A minibinder for a putative pre-16S rRNA nuclease

The surface that this binder covered had two parts. One was a short loop and strand offering mostly nonpolar side chains, and the other was a neighboring helical face that mixed small hydrophobic residues with glutamines and charged groups. Both belonged to our target, a putative pre-16S rRNA nuclease from Actinomycetota. Nothing here was measured; every structure and every effect on binding was predicted.

The target had this sequence: MNRGRRLGIDVGAVRVGVAICDPDGVLATPLLTVRRDVDGGADLRAIAGLVAEHDAVGVVVGLPRTLAGREGLAAEAARGFADALSGVLDVPVELSDERLTTVVATRQLRERGVKGRKQRAVVDQAAAVAILQGWLDARRLG

The 64-residue binder started as: DVEIFALYLAFLVEFQVARGITFDALERYLREQYDKYGVKNEEYRRVSEKAIEKFYRLKKEALQ

Co-folded model of the target and the binder:
Amino acid sequence: MNRGRRLGIDVGAVRVGVAICDPDGVLATPLLTVRRDVDGGADLRAIAGLVAEHDAVGVVVGLPRTLAGREGLAAEAARGFADALSGVLDVPVELSDERLTTVVATRQLRERGVKGRKQRAVVDQAAAVAILQGWLDARRLG
Amino acid sequence: DVEIFALYLAFLVEFQVARGITFDALERYLREQYDKYGVKNEEYRRVSEKAIEKFYRLKKEALQ
């Protein structure tokens, strides 16, 4: 795995959660949440700005699949987002299966009674952390 | 918002300690959050201190 910061992305219908890691690829942490802008591309530009600001060497986008391994509408949206993002970036964009890691991370927050719009942003960033951390762990272990 | 800050830190401590390989990096991150937010506001300081204490407790349990 090449050294450098990476972003992790949780694509939602309304919001995009963003996580970041250290240059050694050890720890994913929350970064921010951006508003989804399917037609205007402001979400893509915001993420491109973050890539430039943090000198990110890559982006990981979560690919939500069913437990049976099938892809639904959410997976199609994530693939479309990754494709669009790849078109505006000079760094690789990869998809990563988020089935189990995202479920665990978001369950912890729901059990604490997270409600409302601000608190939903916390869930989105936690999902992005889980996605990025899962990707990093897979690369470290081989 | 201090409640949201508390949720982030609790999530990170629980999630990242379970992985077992991020102890030093997580410790540095938690102390950076204390320095960034905790020195400016007593409620953020208390939340940061609780998260750091929880980190050390869970780390000790994980290493046994």

In the starting model, the binder's first helix lay across both parts of the site, while the following loop and second helix reached the target's Val26 and Leu27. Each candidate carried one edit to the parent sequence, meaning the best design up to that point, and was compared with that parent.

We begin with T22H, in the loop after the binder's first helix. Computationally, this candidate bound more favorably than the parent sequence. Threonine had rested against the target's Val26 and Leu27. Histidine kept those contacts and added hydrogen bonds to the backbone of Val26 and to the target's Gln133 and Asp137, although the binder's Ile4 lost touch with the target's Gln119. The longer, polar side chain probably helped by reaching both parts of the site. T22H was carried forward.

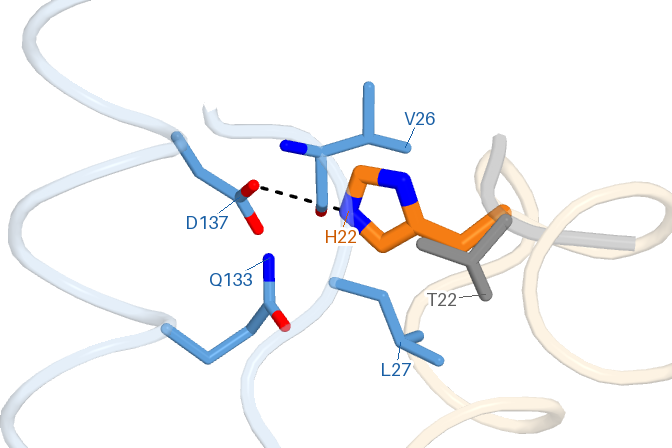
T22H is shown with the old side chain in gray, the new one in orange, and the target's Val26, Leu27, Gln133 and Asp137 in blue. In every panel, a dashed line is a polar contact in that particular model; a bond that most other predictions lack is treated as absent in the text.

Q16H, in the first helix, was predicted to be a wash. Glutamine had touched the target's Leu27 and Gln133, with hydrogen bonds to Gln133 and the backbone of Ala28. Histidine preserved all of this except the bond to Gln133, which suggested that this bond was dispensable. The parent kept its glutamine.

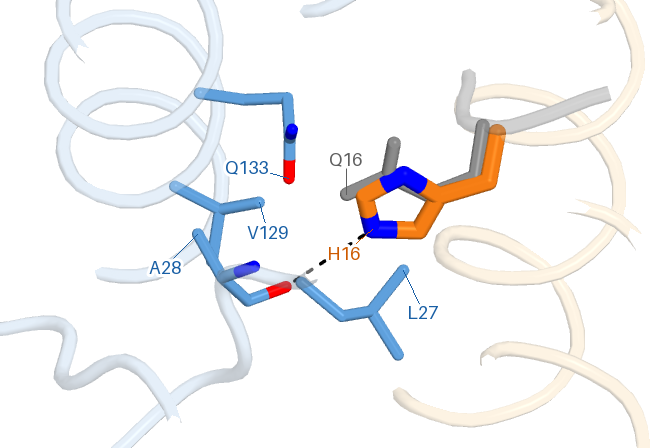
Q16H is shown with the target's Leu27, Ala28, Val129 and Gln133.

With H22L, back in the loop, predicted binding came out far weaker than for the parent sequence. Leucine only grazed the target's Val26, Leu27 and Gln133, and its side chain could make none of histidine's hydrogen bonds. Despite the nonpolar neighbors, hydrophobic bulk seemed a poor substitute for a flat, polar ring, and His22 stayed.

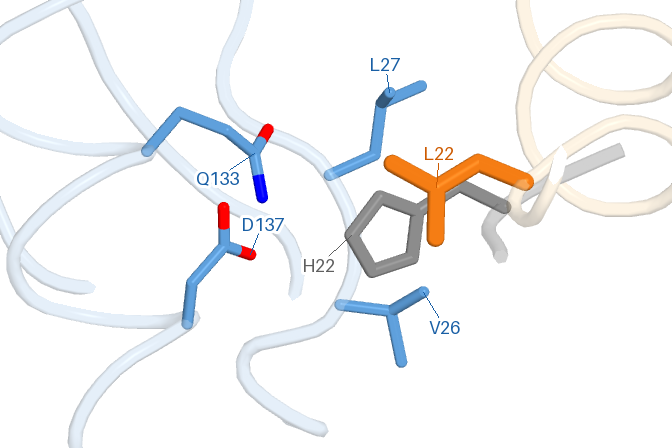
H22L is shown beside the target's Val26, Leu27, Gln133 and Asp137.

Had F11V been adopted, in the middle of the first helix, the target would have been held far more weakly, according to the prediction. Phenylalanine had sat among the target's Ala105, Leu109, Ala126 and Val129. With valine, the binder could not be placed reliably, so there were no new contacts to examine. A plausible reading was that valine was too short to fill this hydrophobic patch.

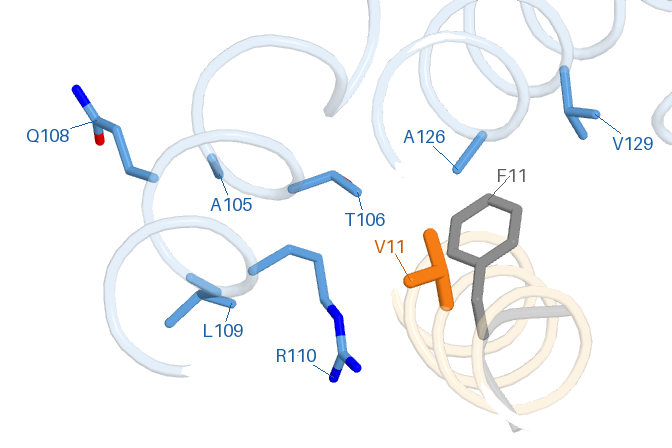
F11V is shown with target residues including Ala105, Leu109, Ala126 and Val129.

The next candidate modified the first helix through E14L, and its computed affinity fell. Glutamate had formed a salt bridge with the target's Arg112, whereas leucine merely brushed that residue and Gln108. Elsewhere, the binder's Leu12, Gln16 and His22 lost their respective links to the target's Thr29, Ala28 backbone and Leu27. Removing the charge pair may have unsettled the helix more widely, and the edit was dropped.

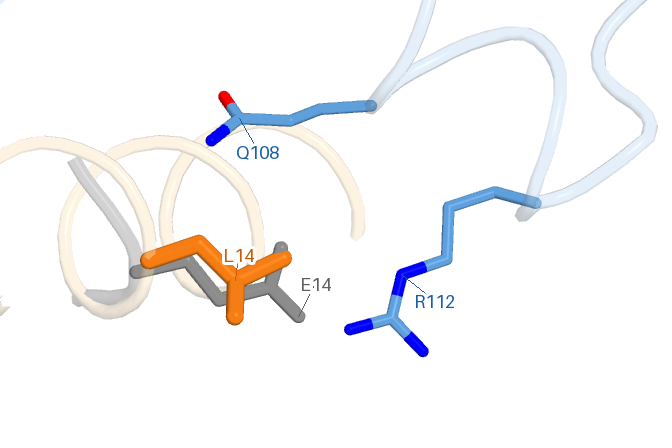
E14L is shown near the target's Gln108 and Arg112.

Then came R19Y, toward the end of that helix, and the modelled hold on the target was far looser. Arginine had lain against the target's Gln133 and made a salt bridge with its Asp137. Tyrosine hardly reached either. A rigid, neutral ring apparently could not replace a flexible, positively charged chain opposite an aspartate, so arginine remained.

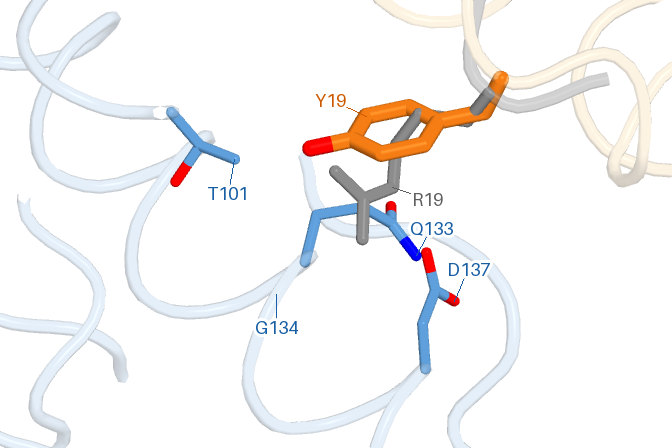
R19Y is shown with the target's Thr101, Gln133, Gly134 and Asp137.

Computationally, the binder carrying L26V, in the second helix, bound less favorably than the parent sequence. Both leucine and valine made only glancing contact with the target's Leu27, so the contacts did not explain the result. Valine's lower preference for helices might have contributed. Leucine was retained.

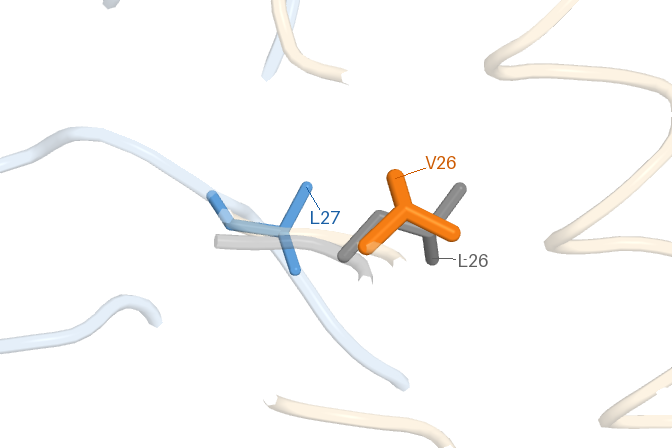
L26V is shown next to the target's Leu27.

F11Y, in the first helix, was predicted to be a large impairment. Tyrosine kept phenylalanine's contacts with the target's Ala105, Leu109, Ala126 and Val129, and added a hydrogen bond to the backbone of Ala126. Meanwhile, the binder's Leu12 lost the target's Thr29. Burying a hydroxyl means stripping away its water and finding room for it, and in this nonpolar patch the cost may have exceeded what the new bond returned. Phenylalanine stayed.

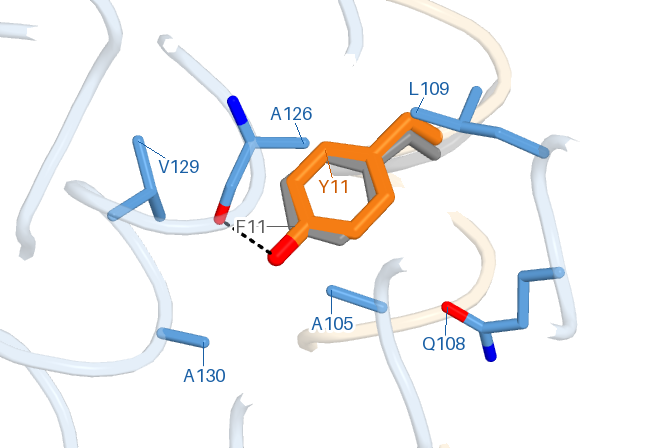
F11Y is shown among the target's Ala105, Gln108, Leu109, Ala126, Val129 and Ala130.

With Y8Q, about a turn earlier in the helix, predicted binding came out far stronger than for the parent sequence. Tyrosine had pressed against the target's Pro30, Val122 and Gln125 and hydrogen-bonded to Gln125. Glutamine kept a bond to Gln125 and the contacts with Pro30 and Val122, but no longer packed against Gln125, and the binder's His22 lost the target's Leu27. The contacts alone did not account for so large a gain. Perhaps a slimmer, more flexible side chain made the hydrogen bond with less crowding. Y8Q joined T22H in the parent sequence.

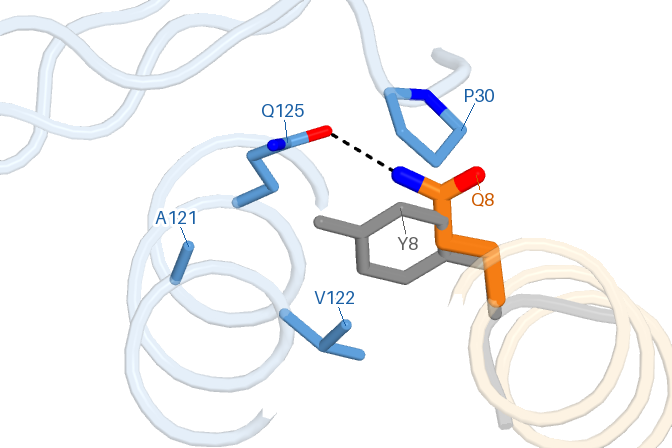
Y8Q is shown with the target's Pro30, Ala121, Val122 and Gln125.

Had Q16R been adopted in the first helix, the expected hold on the target would have been far weaker. Arginine touched the target's Leu27 and Gln133 but lost glutamine's hydrogen bonds to Gln133 and the Ala28 backbone. The binder's Arg19 and Leu26 also came away from the target's Gln133 and Leu27, respectively, and a new salt bridge from the binder's Glu3 to the target's Lys118 did not compensate. Since histidine had kept the backbone bond and been tolerated, that bond looked like the important one.

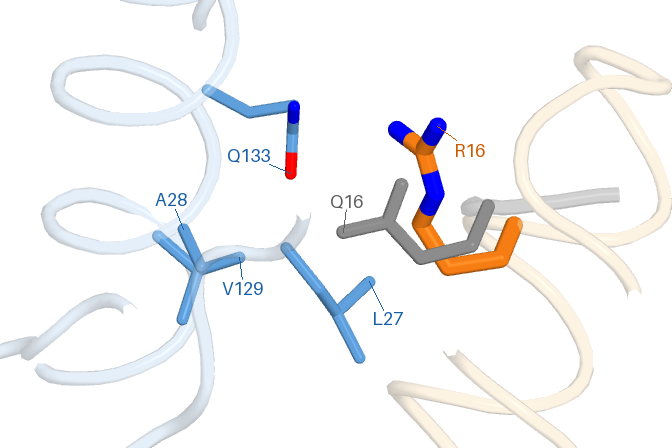
Q16R is shown with the target's Leu27, Ala28, Val129 and Gln133.

The binder was next modified through I4V, near the start of the first helix, and its predicted affinity held steady. Isoleucine and valine both leaned on the target's Lys118 and Val122. Isoleucine's extra carbon seemed to add little, and the parent sequence was left unchanged.

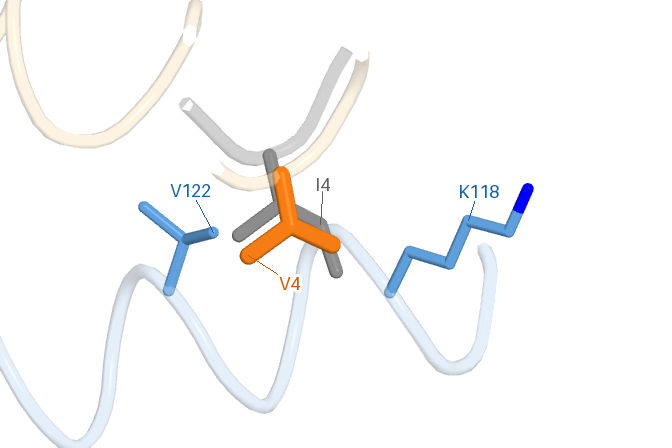
I4V is shown beside the target's Lys118 and Val122.

At the binder's amino terminus the edit was D1Y, and the modelled hold became looser. Aspartate had made a salt bridge with the target's Lys118, while tyrosine found no lasting partner. Farther along, the binder's Gln16 gained contact with the target's Gln133, and the binder's His22 traded the target's Val26 for Leu27 and a hydrogen bond to Gln133. Those gains apparently did not offset the lost charge pair, and aspartate was kept.

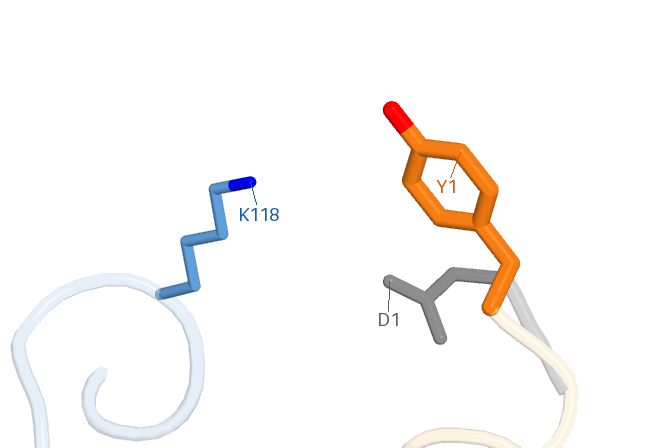
D1Y is shown with the target's Lys118.

Computationally, the candidate carrying L12V, in the first helix, bound more favorably than the parent sequence. Like leucine, valine sat against Thr29 and Pro30 on the target's strand. The visible gain was elsewhere, as the binder's Glu3 met the target's Lys118 and formed a salt bridge. A shorter side chain may have let the helix settle better, though that same bridge had appeared with Q16R and was no guarantee of improvement. L12V was carried forward with T22H and Y8Q.

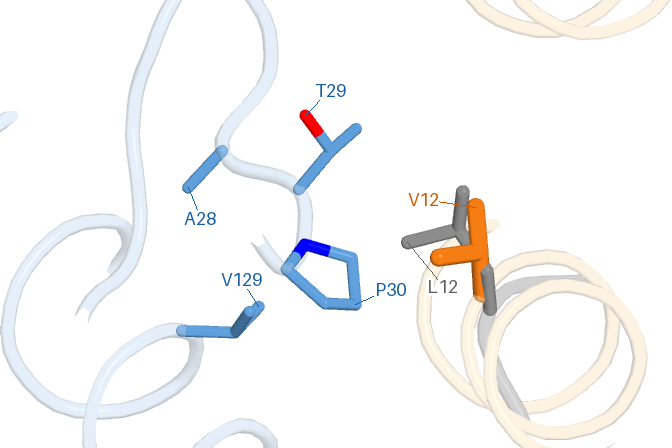
L12V is shown with the target's Ala28, Thr29, Pro30 and Val129.

R19H, late in the first helix, was predicted to be an impairment. Histidine gave up arginine's contact with the target's Gln133 and the bridge to Asp137, touching Thr102 instead, and the binder shifted on the surface. Among the changes, its His22 gained a hydrogen bond to the target's Asp137, while its Phe15 lost the target's Val129. As with tyrosine, the likely problem was the lack of a dependable positive charge, histidine being mostly uncharged at neutral pH. The edit was set aside.

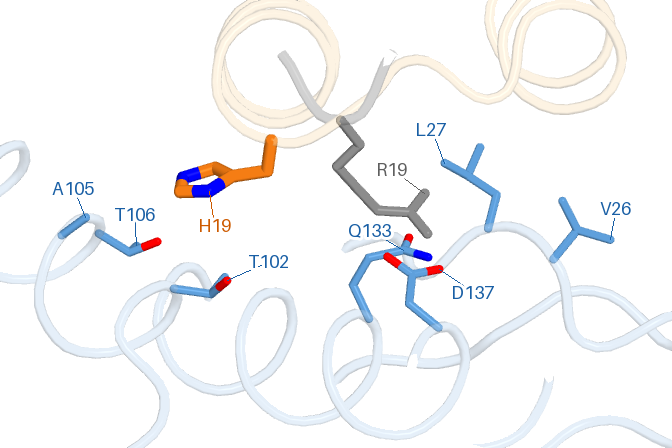
R19H is shown with target residues including Thr102, Gln133 and Asp137.

With R19K, predicted binding came out about equal to that of the parent sequence. Lysine lost arginine's packing against the target's Gln133 but preserved the salt bridge to Asp137. The binder's His22 also regained the target's Leu27 and hydrogen bonds to Gln133 and Asp137. Taken with tyrosine and histidine, this suggested that charge mattered more here than exact shape. Arginine stayed in the parent.

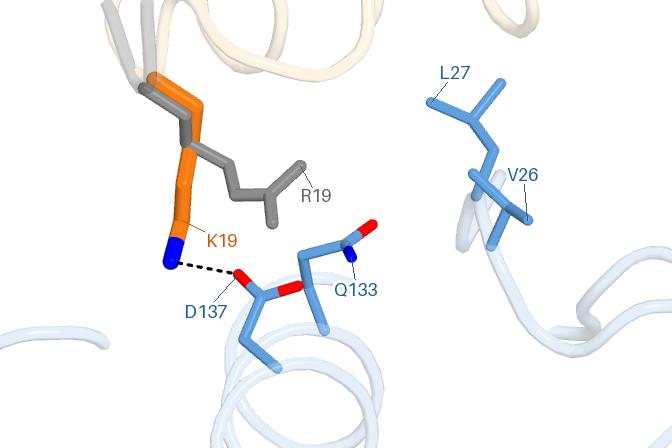
R19K is shown with the target's Val26, Leu27, Gln133 and Asp137.

Had Q16H been adopted in this parent, which now included Y8Q and L12V, the target would have been held about as tightly in the model. Histidine again kept the target's Leu27 and the bond to the Ala28 backbone, and it touched Gln133 where glutamine had hydrogen-bonded. The binder's Leu26 lost the target's Leu27. The result again pointed to the backbone bond, and glutamine remained.

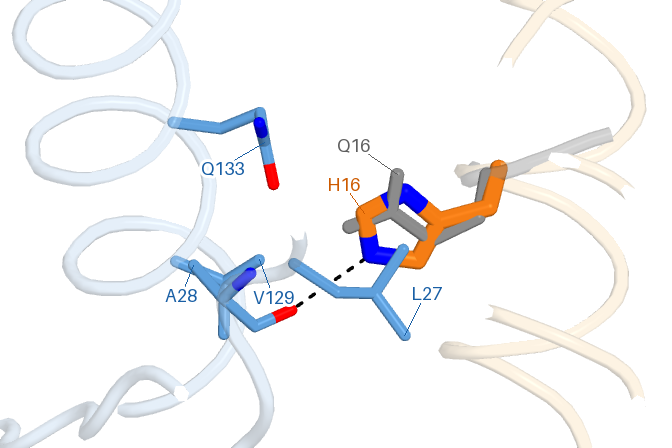
Q16H is shown beside the target's Leu27, Ala28, Val129 and Gln133.

Another candidate altered the first helix through A10Y, and computed affinity stayed about level. Alanine had touched the target's Arg112 in the starting model, but in this parent it made no consistent contact, and neither did tyrosine. The added ring seemed to have nothing to engage, and it was not kept.

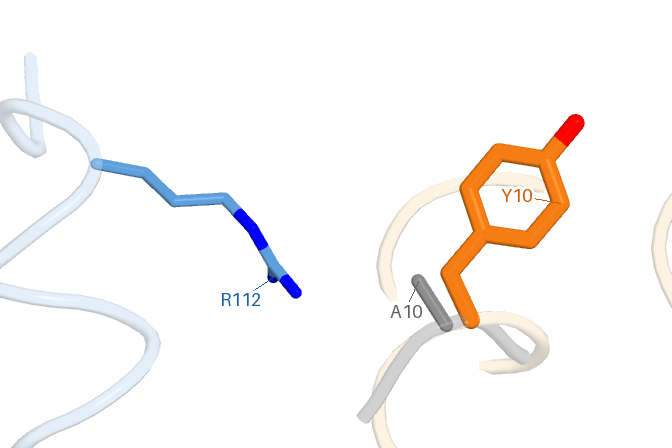
A10Y is shown with the target's Arg112.

Farther along that helix the edit was F15Y, and the predicted hold was neither tighter nor looser. Phenylalanine had covered the target's Val129, Ala130 and Gln133, and tyrosine exchanged Ala130 for Ala105 while keeping the others. Unlike binder position 11, this position tolerated a hydroxyl, perhaps because its surroundings were more polar. The parent retained phenylalanine.

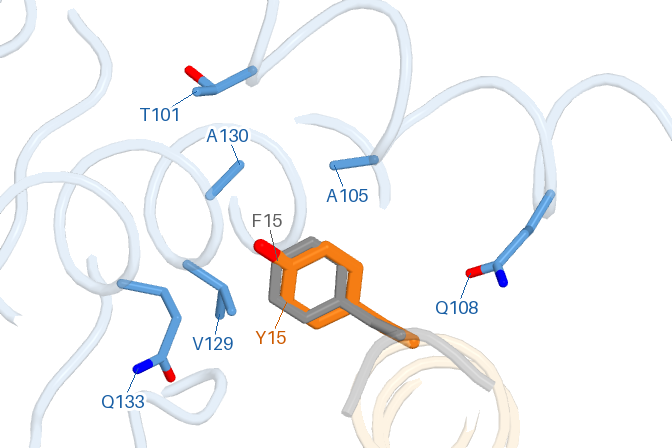
F15Y is shown with target residues including Ala105, Val129, Ala130 and Gln133.

Computationally, I4V on the current parent sequence gave comparable binding. Isoleucine, early in the first helix, now touched only the target's Lys118, and valine did the same. Either branched side chain seemed adequate for this modest contact, and isoleucine stayed.

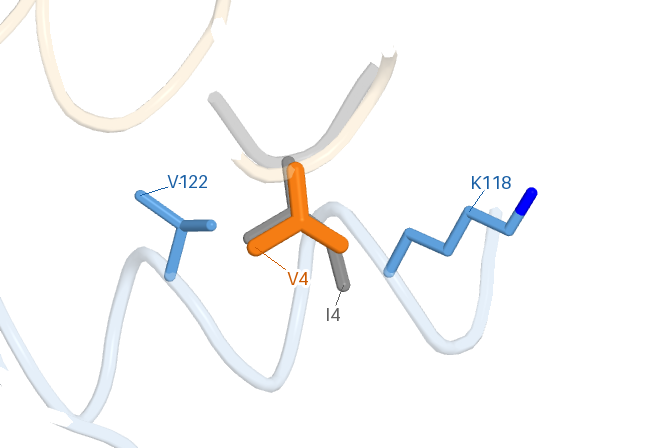
I4V is shown near the target's Lys118 and Val122.

The best design overall therefore carried T22H, Y8Q and L12V. It was predicted to bind far better than the starting design, and its interface was modelled with confidence.

Its sequence was: DVEIFALQLAFVVEFQVARGIHFDALERYLREQYDKYGVKNEEYRRVSEKAIEKFYRLKKEALQ

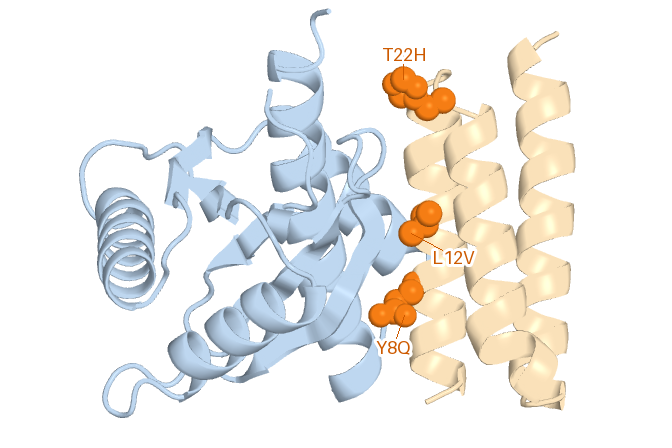
The whole final complex is shown with the target in pale blue, the binder in pale orange, and the side chains changed by Y8Q, L12V and T22H as orange spheres.

So what did this target want from a binder? The predictions favored an interface carried mainly by the first helix, with a hydrophobic center. Binder position 11 did best with phenylalanine against the target's Ala126 and Val129, while position 15 accepted either phenylalanine or tyrosine. Facing the target's strand, smaller side chains were preferred: valine over leucine at binder position 12, and glutamine over tyrosine at position 8, where the hydrogen bond to the target's Gln125 was preserved.

Around that center, the predictions favored matched polar groups. Binder position 16 suited glutamine or histidine, each able to bond to the target's Ala28 backbone, and position 19 suited arginine or lysine opposite the target's Asp137. Acidic residues were preferred at binder positions 1 and 14, where they could pair with the target's Lys118 and Arg112, although the Arg112 bridge was absent from the final model. Histidine was the best residue tried at binder position 22, even though its hydrogen bonds came and went and only its contact with the target's Val26 remained at the end. Binder positions 4 and 10 were indifferent to the edits tried.

The changes to avoid in the binder, on these predictions, were valine or tyrosine at position 11, arginine at 16, leucine at 22, valine at 26, and the loss of charge at 1, 14 or 19.